# Side-chain swaps in a minibinder against bacterial cysteine dioxygenase

A tyrosine lies midway along a valine-rich strand of bacterial cysteine dioxygenase, and this strand is the docking edge for a 68-residue minibinder. All structures and binding effects described here are computed, not measured.

Target: MLSKWLFAVSARLPCRRIDRAPGKRYLERYFVGQLFGCRAYLHRFVDADRDEETHDHPFSAVAVCLAGGYDEERLTHVDLPGAPKMVLRKIRPGSINRIRGGGLGRGDFHRIVAAKPETWTFFLHGPRVSSWGFLRSLSSVVVYVHYREVVRAVPPPFDGATLPDWELRAPLGRDADRAPFGGCQ

Starting binder: RRLDELLEAIDRAESVEELIREARRFGATILEVDFFIHDGDRYAIVTVSFRDDDGIDVPVVVIKRIRR

Predicted starting complex, target first:
Amino acid sequence: MLSKWLFAVSARLPCRRIDRAPGKRYLERYFVGQLFGCRAYLHRFVDADRDEETHDHPFSAVAVCLAGGYDEERLTHVDLPGAPKMVLRKIRPGSINRIRGGGLGRGDFHRIVAAKPETWTFFLHGPRVSSWGFLRSLSSVVVYVHYREVVRAVPPPFDGATLPDWELRAPLGRDADRAPFGGCQ
Amino acid sequence: RRLDELLEAIDRAESVEELIREARRFGATILEVDFFIHDGDRYAIVTVSFRDDDGIDVPVVVIKRIRR
């Protein structure tokens, strides 16, 4: 029921579709507002597939799960050889998920590994204070690769942190190419 | 992609010297090389600046376990 209300409310908000790959839906981002360098969005997860790579953020953020739910892996440490050590967190409606930014060595790394379709979050992030990137694990190394070297969602840019003022040109939710409510068809 | 080829070459390297040689072969610049010991194993942490296909220098940080 709350997800139906969020879908109706978001019809009036600037909307950006974010794909995992050309034509493969992942996320819809709705601009709620900004003040003092902080920006607020509603995020709608429209695909249950996981993030492929663990990443950090150029800012600190708080995500409040409003409807649905998702599972998140958080980096605890790097052991070699092998994959980085992760802890699984289950995020459910009412959960508050804090994300520290600030770059390599300071920020949290995470990966979304499952999300129920029609998961809605309120996402509030602070000012950008660093770049960001992805961790890759190979057979004998772990590397941190700047986001520019990773395949981006189509249409670009693949996140709102890299395209200032996108909300000024984006269609409203009712006019946007967004997934139908209740149908992850 | 040239970055993926670089990373595979770095993964195959058996020494820091080989790693540096491979990075330079791909046109990357070595910014920093450090070593540390963790839980009895030696590790190298290498920061390289890789010039992508657009001519932009992109930092890549590599953590590699070194054979004893």

In the starting model, the binder's third strand pairs with the target backbone at V142 and at that tyrosine, Y144. The binder's first helix reaches target R136, V143 and the L138–V141 loop. Each variant is built on the current lead, the best design up to that point, and compared with it.

## I63→L

Binder I63, on the third strand, touches the target only through backbone hydrogen bonding with V142. The swap is predicted to make the binder more potent at binding the target, and the variant becomes the current lead.

L63 keeps the backbone pairing and adds contact with target V78 and L80. Leucine branches farther from the backbone than isoleucine, which probably helps it reach this hydrophobic patch.

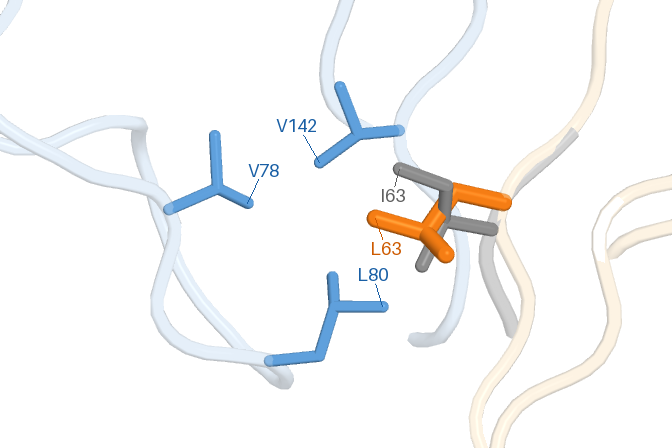
I63→L beside target V78, L80 and V142, with the old side chain in gray, the new one in orange and target residues in blue. These views use one predicted model apiece and draw its polar contacts as dashes; some don't hold up in repeat predictions, and the text doesn't count them.

## D52→N

Binder D52, on the second strand, forms a salt bridge with target R152 but lies near the like-charged E149. Relative to the current lead, the swap makes the modelled interaction stronger, and it is carried forward.

N52 rests against E149 and hydrogen-bonds to it. Replacing repulsion with a hydrogen bond apparently outweighs the loss of both the R152 bridge and a salt bridge between binder R1 and target E149.

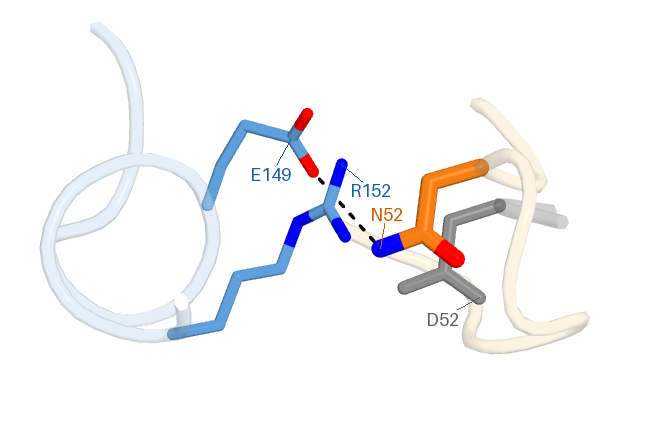
D52→N with target E149 and R152.

## D11→T and V62→T

Binder D11, on the first helix, nestles against target L138, S139 and V141 and forms a web of hydrogen bonds with S139 and S140. Binder V62, on the third strand, contacts target V141 and V143. Predicted binding by this variant trails far behind the current lead.

The model cannot place the variant reliably. Threonine may fit the serine loop poorly, or its hydroxyl may be unwelcome between the valines, but the two effects cannot be separated.

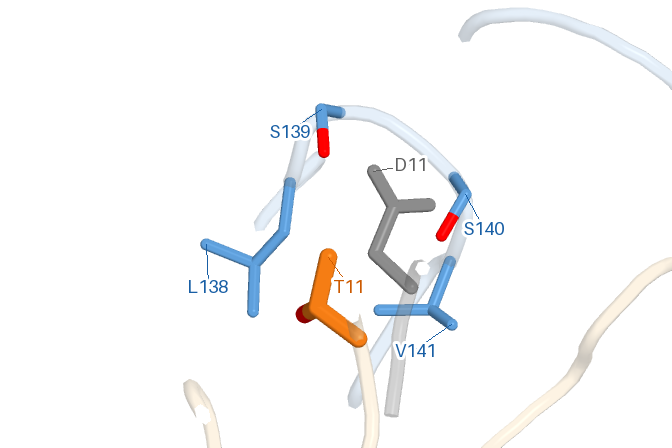
D11→T with target L138, S139, S140 and V141.

## D4→R and L63→Y

Binder D4, on the first helix, forms a salt bridge with target R136, while L63 covers target V78 and L80. Computed binding deteriorates sharply after these swaps.

No dependable arrangement of the complex emerges. Arginine would bring a positive charge toward R136, and tyrosine may be too bulky for the hydrophobic patch. Either could be responsible.

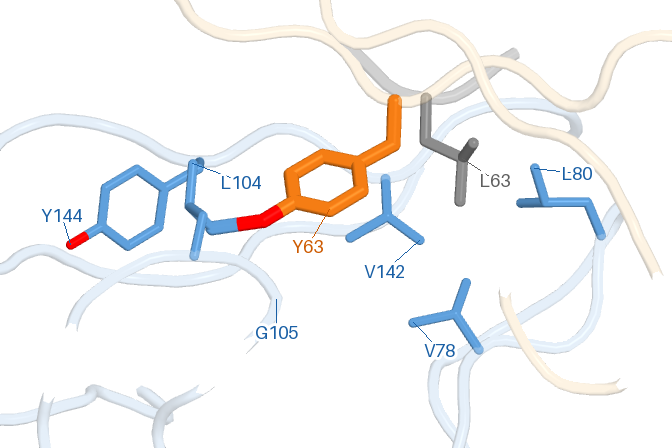
L63→Y with target V78, L80, L104, G105, V142 and Y144.

## D39→R

Binder D39 sits in a loop and has no lasting contact with the target. The swap leaves the binder's predicted potency about the same and is not kept.

R39 also stays clear of the target, which probably explains why reversing the charge matters so little.

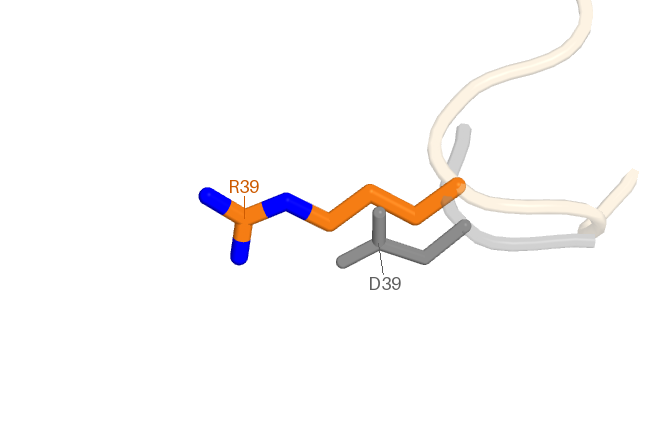
D39→R, with no target residue near enough to be drawn.

## D11→N and V58→N

Binder D11 is hydrogen-bonded into the target's serine loop, and V58, on the third strand, only grazes target E149. Together the swaps make the predicted interaction weaker than in the current lead.

N11 preserves the hydrogen bonds and the L138 contact but no longer fits closely against S139 and V141. N58 touches target H146 and hydrogen-bonds to E149. A neutral amide may hold the loop less firmly than a carboxylate, although a cost at position 58 cannot be excluded.

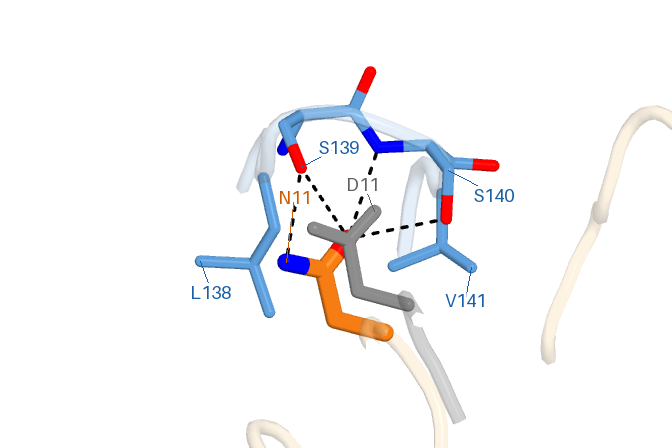
D11→N with target L138, S139, S140 and V141.

## N52→K and L63→M

Binder N52 hydrogen-bonds to target E149, and L63 lies against target V78 and L80. Modelled binding by the variant falls far short of the current lead.

K52 gains a salt bridge with E149 but sits near the positive R152, which loses its salt bridge to binder D54. M63 retains leucine's contacts. Disrupted charge pairing is a plausible cause, though methionine's greater flexibility could also contribute.

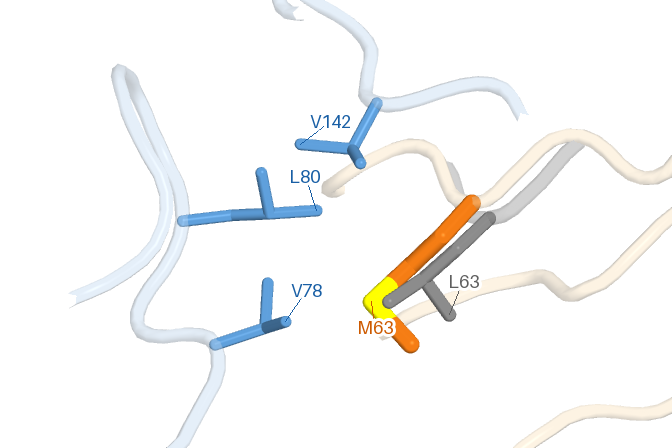
L63→M with target V78, L80 and V142.

## D11→Y and R65→K

Binder D11 engages the target's serine loop. Binder R65, on the third strand, leans on target L80 and hydrogen-bonds to its backbone. Predicted binding deteriorates greatly after the two swaps.

The variant's position on the target is too uncertain to assign contacts. An aromatic ring is unlikely to reproduce aspartate's compact hydrogen bonding, and lysine may miss the L80 backbone, so neither swap can be singled out.

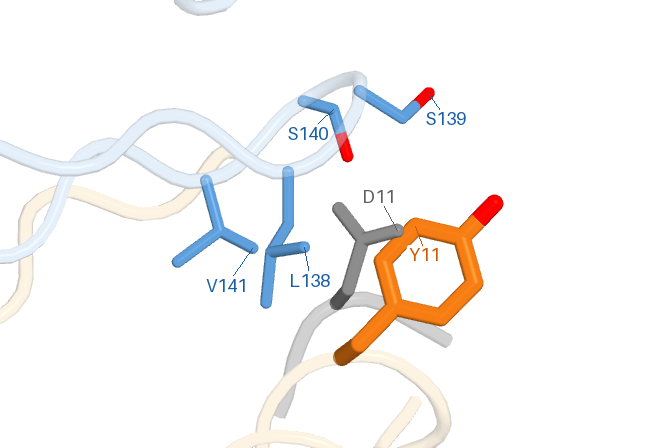
D11→Y with target L138, S139, S140 and V141.

## D41→K and P59→D

Binder D41, on the second strand, has no persistent target contact, and P59, on the third, rests against target H146. The pair is predicted to render the binder more potent, and both swaps enter the current lead.

K41 forms a salt bridge with target D79. D59 hydrogen-bonds backbone to backbone with H146, extending the strand pairing, probably because it supplies the amide hydrogen that proline lacks. Either gain could offset the hydrogen bond lost between binder D11 and the side chain of target S139.

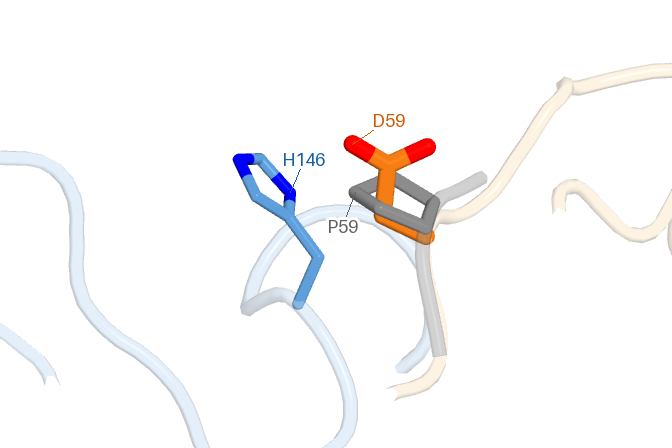
P59→D with target H146.

## D11→S

Binder D11 still contacts target L138, S139 and V141, and hydrogen-bonds to S140 and the S139 backbone. Relative to the current lead, the swap weakens the computed interaction.

S11 keeps only the L138 contact and a hydrogen bond from its own backbone to S140. This single swap isolates position 11 and suggests that serine is too short to replace the carboxylate's network.

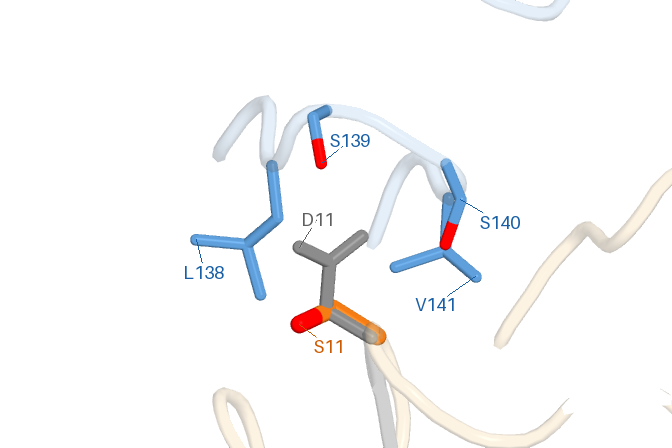
D11→S with target L138, S139, S140 and V141.

## V61→T

Binder V61, on the third strand, contacts target L104 and Y144 and pairs with the Y144 backbone. Predicted binding by the variant trails that of the current lead.

T61 retains the backbone pairing and the L104 contact but loses the packing against Y144. Exchanging a methyl for a hydroxyl probably makes the side chain a poorer partner for this nonpolar surface.

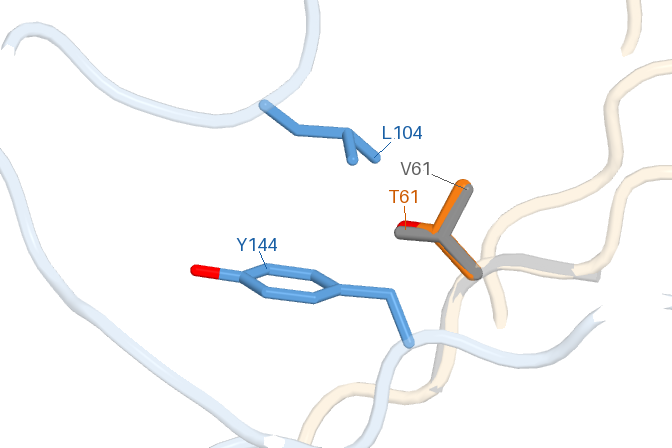
V61→T with target L104 and Y144.

## V61→T and K64→R

Binder V61 lies against target L104 and Y144. Binder K64, farther along the strand, touches target V141 and hydrogen-bonds to S140. Modelled binding improves after these swaps, and the variant becomes the current lead.

T61 again loses its packing against Y144. R64 keeps the V141 contact and gives up the S140 hydrogen bond, while binder D11 regains its bond to the S139 side chain. Since V61→T alone is unfavorable, the gain points to K64→R, at least alongside threonine. Arginine may let the loop settle around D11, but the contacts explain this only in part.

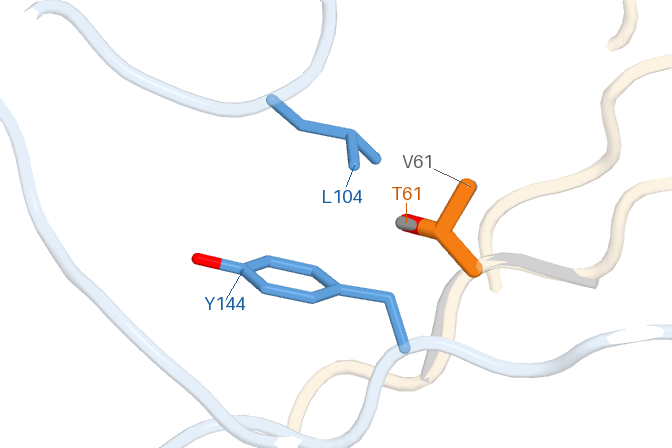
V61→T with target L104 and Y144.

## R12→A

Binder R12, on the first helix, makes no sustained contact with the target. The swap renders the binder neither more nor less potent in the prediction, and it is not retained.

A12 has no target partner either. Despite neighboring D11, this side chain appears to contribute little to the interface.

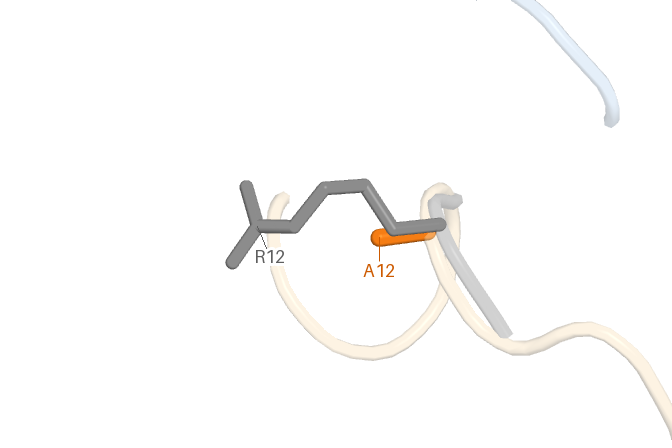
R12→A, with no target residue within drawing range.

## H38→A and V48→L

Neither binder H38, on the first strand, nor V48, on the second, touches the target consistently. The swaps make the predicted interaction neither stronger nor weaker, and the current lead stands.

Both new side chains remain out of contact, and the modelled fold appears to tolerate their changes in size.

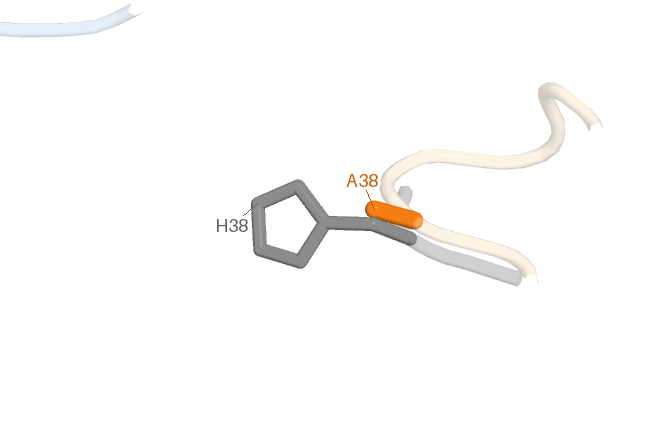
H38→A, with no target residue close enough to show.

## V58→R and V62→W

In the current lead, binder V58 contacts target H146 and E149, and V62 contacts target V141 and V143. Computed binding by the variant falls far below that of the lead.

The model finds no trustworthy docking arrangement. Both swaps put much larger side chains on the pairing strand, and crowding at either position could force it off the target.

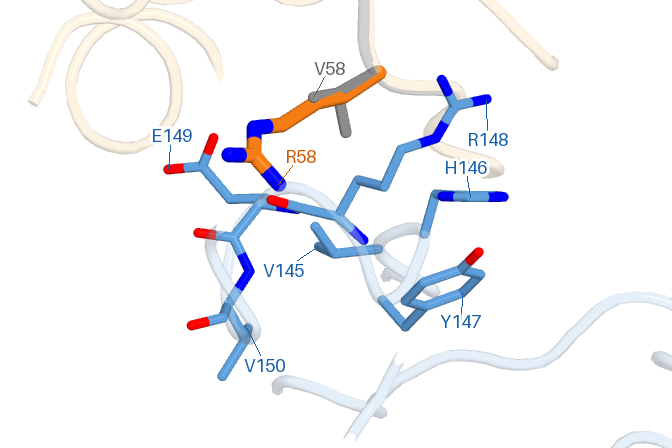
V58→R, with the variant laid onto the earlier design's pose beside target V145, H146, Y147, R148, E149 and V150.

## The resulting design

The best design carries D41→K, D52→N, P59→D, V61→T, I63→L and K64→R. It is predicted to bind far better than the starting binder, and its interface is modelled with confidence.

Final binder: RRLDELLEAIDRAESVEELIREARRFGATILEVDFFIHDGKRYAIVTVSFRNDDGIDVDVTVLRRIRR

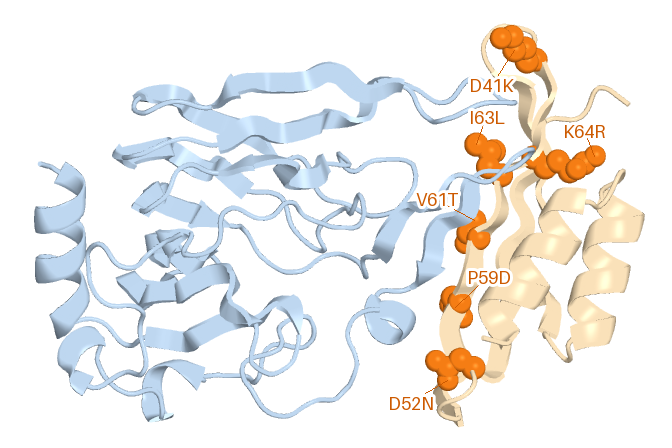
The whole final complex, with the target in pale blue, the binder in pale orange and side chains that differ from the start as orange spheres.

## What the target favors

The predictions favor a binder strand whose positions 63, 61 and 59 pair with the target backbone at V142, Y144 and H146, which argues against proline at 59. Leucine at 63 suits target V78 and L80, and compact valines suit positions 58 and 62. At 61, valine is preferred in the single-swap comparison, while threonine succeeds together with arginine at 64.

On the binder helix, the models favor aspartate at 11 for the target's serine loop, as every variant replacing it fares worse. Around the edges they favor a neutral amide at 52, between the target's oppositely charged E149 and R152. The best design also pairs binder D4, K41 and D54 with target R136, D79 and R152, and keeps binder R65 against target L80.

Bulky replacements on the pairing strand and positive charges facing target arginines look best avoided, although that evidence comes from paired swaps. The swaps tried at binder positions 12, 38, 39 and 48 have little predicted effect.